Side-chain swaps in an antibody Fv against YncG

The target is the GST N-terminal domain of YncG, an uncharacterized GST-like protein from Escherichia coli.

Target sequence: MIKVYGVPGWGSTISELMLTLADIPYQFVDVSGFDHEGASRELLKTLNPLCQVPTLALENDEIMTETAAIALMVLDRRPDLA

Starting Fv, numbered sequentially along each chain: VH: QVQLQQSRAELARPGASVKMSCKASGYISTNSAFQWVKQRPGQALEWIGYIWPIYDETKNNQKFKDKATLTADKSSSTAYMQLSSLTSDDSAVYYCARGTPFREYWGQGTTLTVSS VL: DIVLTQSPAILSVTPGDSVSLSCRASQSVRQFFHWYQQRSHESPRLLITYINNRASGIPSRFSGNGSGTDFTLNINSVETEDFGMYFCQQSYDSPRTFGGGTKLEIK

Backbone model:
Amino acid sequence: MIKVYGVPGWGSTISELMLTLADIPYQFVDVSGFDHEGASRELLKTLNPLCQVPTLALENDEIMTETAAIALMVLDRRPDLA
Amino acid sequence: QVQLQQSRAELARPGASVKMSCKASGYISTNSAFQWVKQRPGQALEWIGYIWPIYDETKNNQKFKDKATLTADKSSSTAYMQLSSLTSDDSAVYYCARGTPFREYWGQGTTLTVSS
Amino acid sequence: DIVLTQSPAILSVTPGDSVSLSCRASQSVRQFFHWYQQRSHESPRLLITYINNRASGIPSRFSGNGSGTDFTLNINSVETEDFGMYFCQQSYDSPRTFGGGTKLEIK
């Protein structure tokens, strides 16, 4: 299952909307506090050296951070939505 | 295959130092830290600390700050832990671990015996 | 340090039983809570991460739930390979800490 690392009601909303509209299941992982030292920042640092949100982890553990790349991935899975 | 290979068992005298290793091979994210854990026979697990090579970052449990020194060699994907001023309380199995949030790998453990 | 208190210390069951193991944290650890299994003479193995996510390769009979300070590991229909030690762990605050363990043994 795709995992979306973000802050509730924040920059991951567009990624979540794209996945929802494409009927692609995902799990949201709340990394609130990532901009300060702590457990959320440690989690993101394992996935994304830039330590930014949103960060997506695909089923094969591939990491995506760019909205345009995420949109292309969604269209690759659901070309009928183009 | 992903593997964490730890160095062989150590027998040491009180007051000595030992340095053990943990070599990662196969595909593991280089963004992850090497964790170190102590387990005395029949006891729970105790976190020693981590070393995070990509960020040049180390964090130690304060309990072990004068006992354990963590280093790493990025080019060989190897982490090291040196234990100093050994006592019988340091006799334990020491594990290393590394991985992503949902796929974590553990070494086989290195047994340290400190005999008087 | 955040103290994790596991109960019961020993849980004796027959294969096919369903069981729940408890872990209580001395303060909130948010979602940064994990379960490990350790069979006799083996390295620890990550079972459940971030409260309720099965680690890669973990059978669906294992599940986790809870929030903040109170957490549960569920094993639905215990199999013979499930006997051993179970540890909870928090990664919210430094130092990371483990619970004292629950031994799951055959009745």

All structures and outcomes here are computed predictions, not laboratory measurements.

1. How do VH N31L in CDR-H1 and VH W52M and I54Y in CDR-H2 compare with the start? Result: The variant is predicted to bind better and becomes the reference. VH Leu31 keeps asparagine's contacts with target Thr46 and Pro49 and adds Leu47 and Asn48, while VH Tyr54 newly reaches Pro49. VH Met52 retains only target Lys45 among tryptophan's partners. Nonpolar packing at this helix end may help, though no swap can be credited alone.

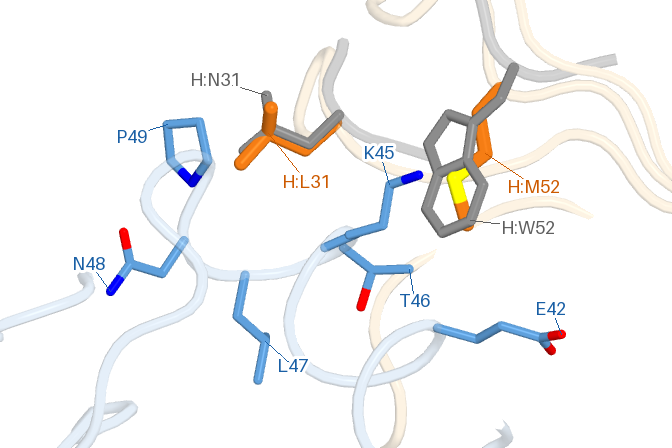
VH N31L and W52M beside target Glu42 and Lys45 to Pro49, with old side chains gray, new ones orange and target residues blue. Each close-up shows one of several predicted models, with close polar atoms joined by dashes; some don't hold up in repeat predictions, and the text doesn't count them.

2. What follows from VH M52Q with VH F102Y in CDR-H3? Result: Predicted binding is about the same, so the reference stays. VH Gln52 lets go of target Lys45, and VH Tyr102 touches Lys3 but loses phenylalanine's contacts with Tyr5 and Val29. That packing may be dispensable, or offset by a new salt bridge from VH Lys59 to target Glu37.

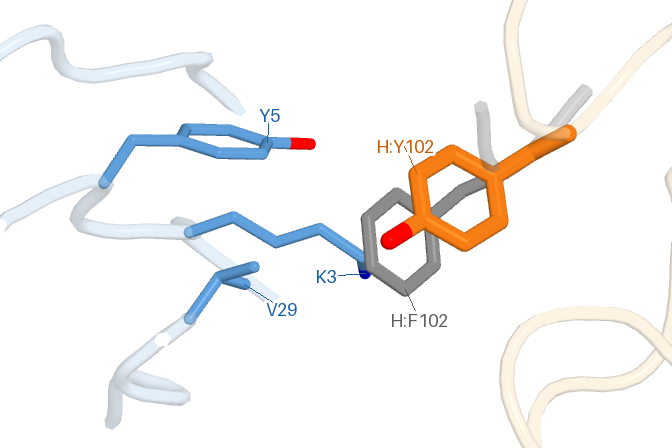
VH F102Y with target Lys3, Tyr5 and Val29.

3. What does VL N53M do in CDR-L2? Result: This single swap is predicted to bind better and joins the reference. Asparagine hydrogen-bonds to target Gln27, whereas methionine gives up that bond and lies against both Gln27 and Val29. A flexible nonpolar chain probably suits this strand because it can cover the valine.

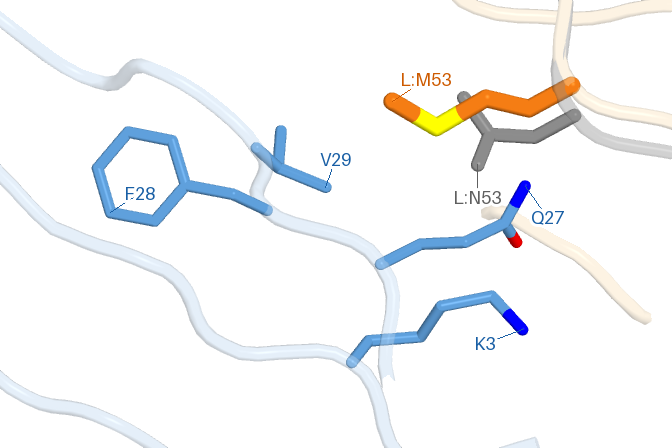
VL N53M with target Lys3, Gln27, Phe28 and Val29.

4. How does VH F102H fare alongside VL R96Y in CDR-L3? Result: The pair is predicted to bind worse and is dropped. VH His102 trades packing on target Lys3 and Val29 for a hydrogen bond to Asp61. At VL position 96, a salt bridge to target Glu42 becomes a neutral hydrogen bond. Losing the charge pair is a plausible cost, but the swaps are not separated.

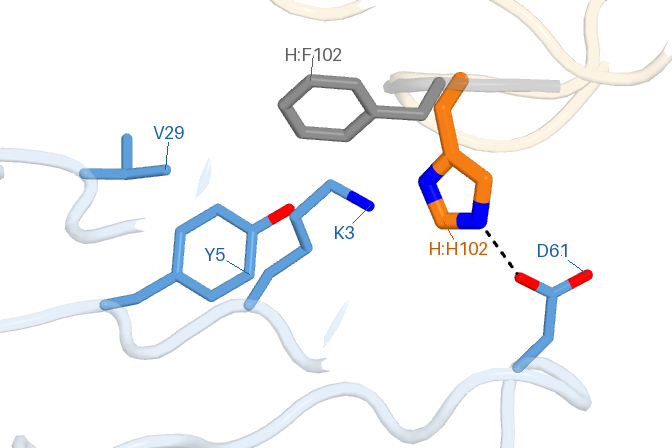
VH F102H with target Lys3, Tyr5, Val29 and Asp61.

5. What about VH T100D in CDR-H3 with VL R30K in CDR-L1? Result: The model predicts worse binding, and neither is kept. VH Thr100 rests against target Asp61, so aspartate brings two negative charges together, which probably repel. VL Lys30 also loses arginine's hydrogen bond to the backbone of target Ser32.

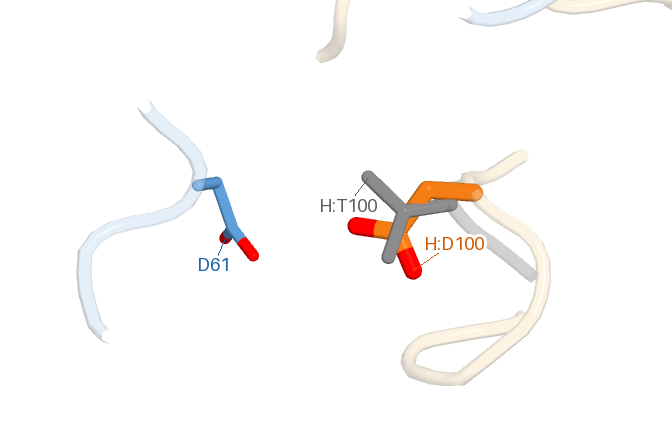
VH T100D with target Asp61.

6. How does VH F102Y behave with VL Y92R in CDR-L3? Result: This combination is predicted to bind worse, leaving the reference in place. VH Tyr102 now hydrogen-bonds to target Asp61 instead of packing on Lys3 and Val29. VH Thr100 loses target Asp61, and VH Arg103 loses the Glu59 backbone. Either residue at VL position 92 only grazes target Ala39, so the contacts do not settle which swap is responsible.

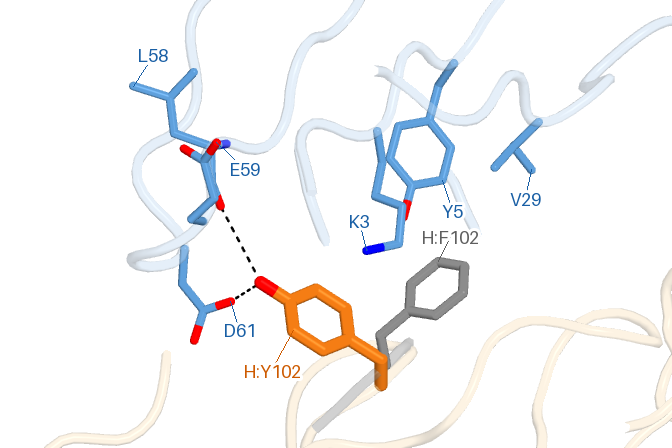
VH F102Y with target Lys3, Tyr5, Val29, Leu58, Glu59 and Asp61.

7. What happens when the reversions VH L31N and Y54I accompany VH R103S in CDR-H3? Result: Predicted binding is far worse, and all three are discarded. VH Asn31 bonds to the target Lys45 backbone but packs only on Thr46, and VH Ile54 misses Pro49. VH Ser103 loses arginine's salt bridge to target Asp61 and its bond to the Glu59 backbone. Weakening two patches at once may explain the size of the drop.

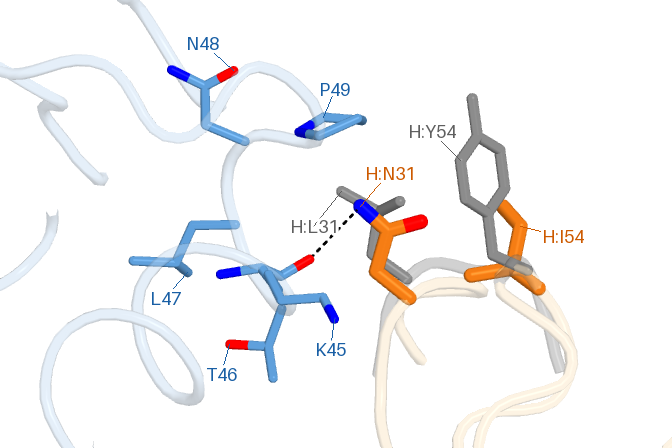
VH L31N and Y54I with target Lys45 to Pro49.

8. Does VH A33P in CDR-H1 matter? Result: Predicted binding is essentially unchanged, and alanine stays. The proline ring reaches target Thr46, where alanine has no steady contact. An extra contact need not bring an advantage.

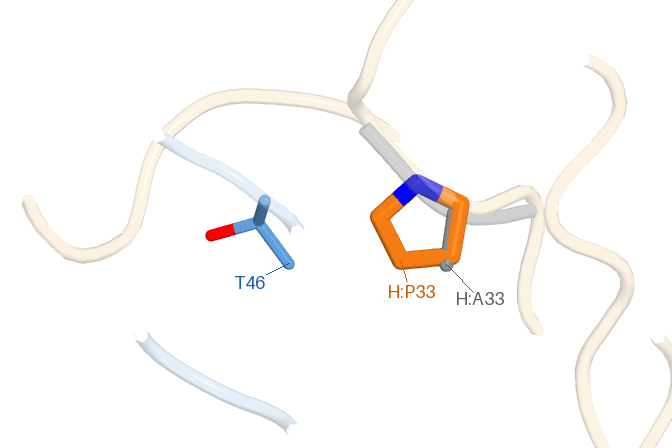
VH A33P with target Thr46.

9. What do VH G99A and F102S do together in CDR-H3? Result: The pair is predicted to bind better and is carried into the reference. VH Ser102 abandons packing on target Lys3 and Val29 and hydrogen-bonds to Asp61 through both side chain and backbone. VH Pro101 shifts from target Leu43 and Leu47 to Ala57, and its backbone bonds to Lys3. VH Ala99, like glycine, has no steady contact but may stiffen the loop. The gain plausibly comes from this reseating, with neither swap isolated.

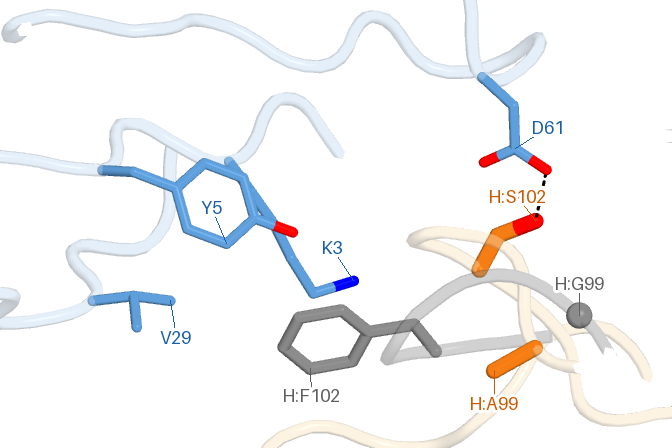
VH F102S and G99A with target Lys3, Tyr5, Val29 and Asp61.

10. How do VH P101G in CDR-H3 and VL Q31Y in CDR-L1 fare? Result: They are predicted to bind far worse and are set aside. VH Gly101 loses proline's backbone bond to target Lys3 and its packing on Ala57 and Asp61. VH Thr100 and the VH Ser102 backbone also release target Asp61, suggesting that proline's rigidity organizes the loop. VL Tyr31 may contribute too, keeping a bond to the target Asp30 backbone but exchanging Phe28 for Val31.

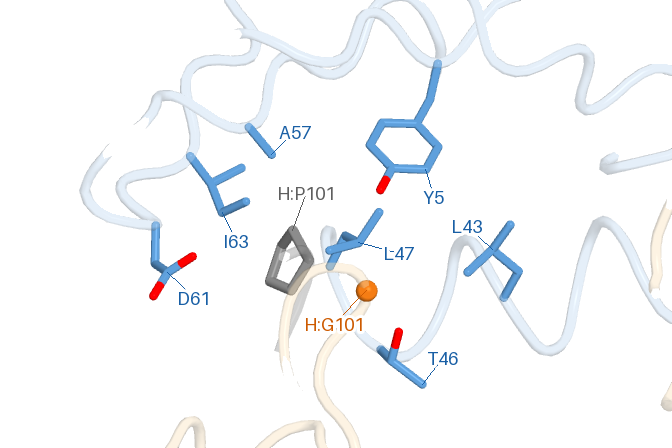
VH P101G with target Tyr5, Leu43, Thr46, Leu47, Ala57, Asp61 and Ile63.

11. What comes of VH S102R with VL N52K in CDR-L2? Result: Worse binding is predicted, so the reference holds. VH Arg102 replaces serine's side-chain bond to target Asp61 with a salt bridge and reaches the backbone of Met1, Ala57, Leu58 and Glu59. VL Lys52 loses a faint contact with target Gln27, and VL Gln31 loses the Phe28 backbone. The richer contacts do not explain the decline, though confining a long, charged side chain may be costly.

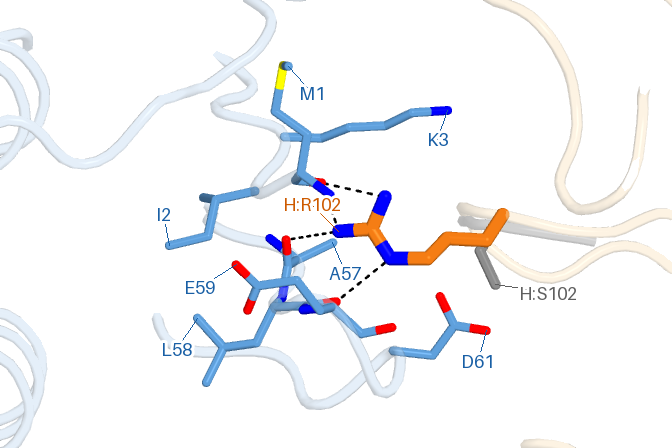
VH S102R with target Met1 to Lys3, Ala57 to Glu59, and Asp61.

12. What is the effect of VH M52N alone? Result: Predicted binding hardly moves, and methionine remains. It packs on target Glu42 and Lys45, while the shorter asparagine merely brushes Thr46. As with glutamine earlier, losing this packing seems to cost little.

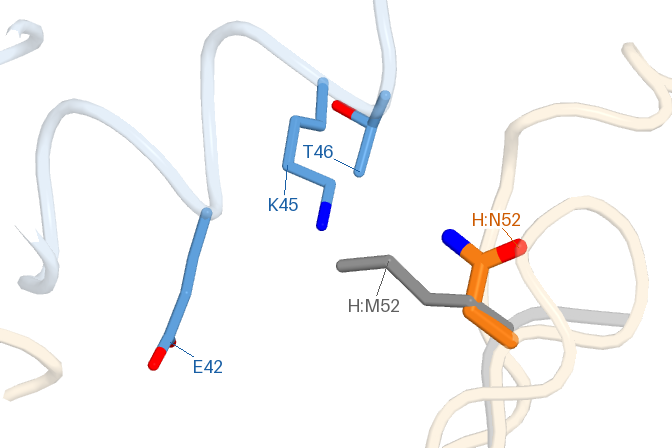
VH M52N with target Glu42, Lys45 and Thr46.

13. What if CDR-H2 takes VH Y50F, Y54N and E57I? Result: The variant is predicted to bind far worse and is not kept. The model cannot place it reliably, so its contacts are unknown. In the reference, VH Tyr50 packs on target Glu42, VH Tyr54 on Pro49, and VH Glu57 forms a salt bridge with Lys45. Isoleucine cannot make that bridge, which is one possible cause.

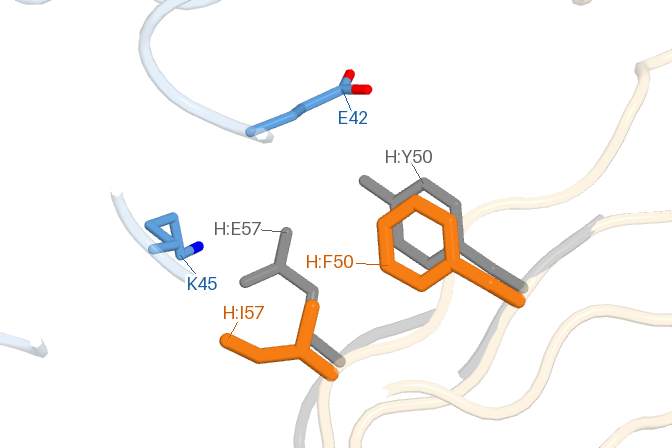
VH Y50F and E57I, overlaid on the reference's pose, with target Glu42 and Lys45.

14. How about VL F32L in CDR-L1 with VL N52G and M53N in CDR-L2? Result: The prediction is far worse binding, and the reference stands. VL Leu32 loses most of phenylalanine's packing on target Ala39 and Ser40, and VL Gly52 makes no steady contact. VL Asn53 keeps target Gln27 but gives up Lys3 and Val29, while VL Arg30 releases Asp30 and Ser32. Smaller side chains appear to loosen VL's hold on both helix and strand.

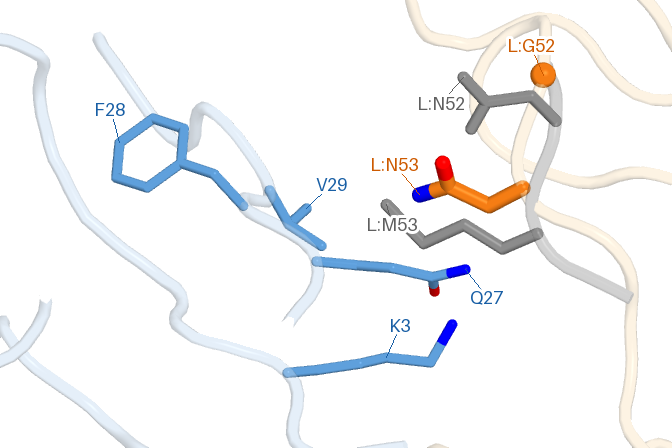
VL M53N and N52G with target Lys3, Gln27, Phe28 and Val29.

15. What does VH Y54V do alone? Result: It is predicted to bind about as well, and tyrosine is retained. Valine does not reach target Pro49, and VH Leu31 loses that contact too. Covering this loop proline therefore seems optional.

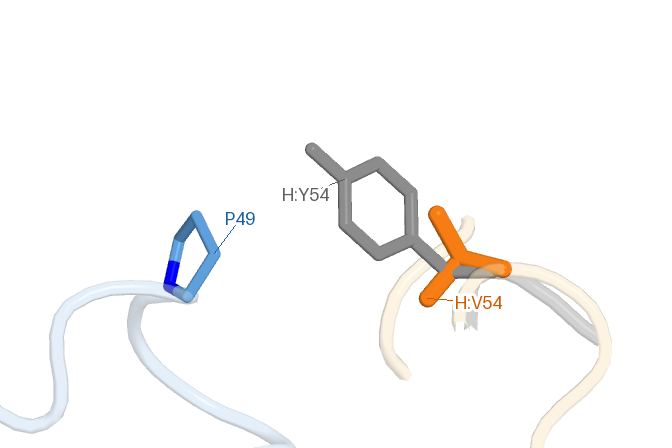
VH Y54V with target Pro49.

The best design overall is the reference from trial 9, predicted to bind far better than the start, with a confidently modelled interface. It carries VH N31L, W52M, I54Y, G99A and F102S, plus VL N53M.

Final Fv: VH: QVQLQQSRAELARPGASVKMSCKASGYISTLSAFQWVKQRPGQALEWIGYIMPYYDETKNNQKFKDKATLTADKSSSTAYMQLSSLTSDDSAVYYCARATPSREYWGQGTTLTVSS VL: DIVLTQSPAILSVTPGDSVSLSCRASQSVRQFFHWYQQRSHESPRLLITYINMRASGIPSRFSGNGSGTDFTLNINSVETEDFGMYFCQQSYDSPRTFGGGTKLEIK

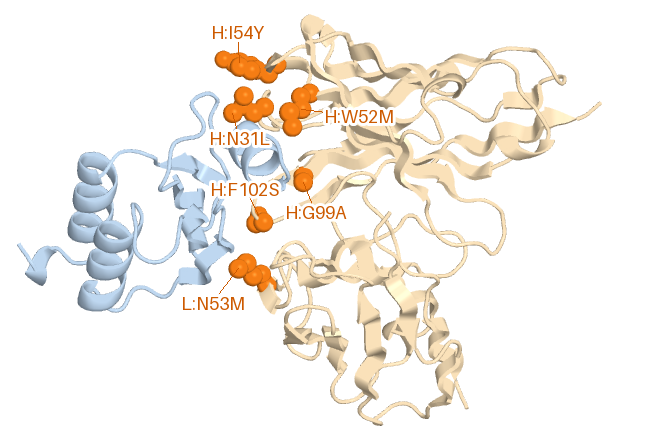
The final complex, with the target pale blue, the binder pale orange and side chains that differ from the start as orange spheres.

For this target, the predictions favor nonpolar cover on Val29, with VL Met53 the only gain traced to a single swap. Along the target helix, they favor VH Leu31 at Thr46 and Leu47, aromatic VL Phe32 at Ala39 and Ser40, and opposite charges: VH Glu57 for Lys45, and VL Arg96 and VH Lys59 for Glu42. Target Asp61 suits the small hydroxyl side chains of VH Thr100 and Ser102, flanking a rigid VH Pro101. VL Arg30 and Gln31 supply hydrogen bonds to the target backbone around Asp30. These preferences are inferred from contacts and combined swaps, while VH positions 33, 52 and 54 tolerate the single swaps tried. The predictions argue against an acid beside target Asp61, glycine at VH position 101, removing the partners of target Glu42 or Lys45, and choosing a side chain merely because it makes more contacts.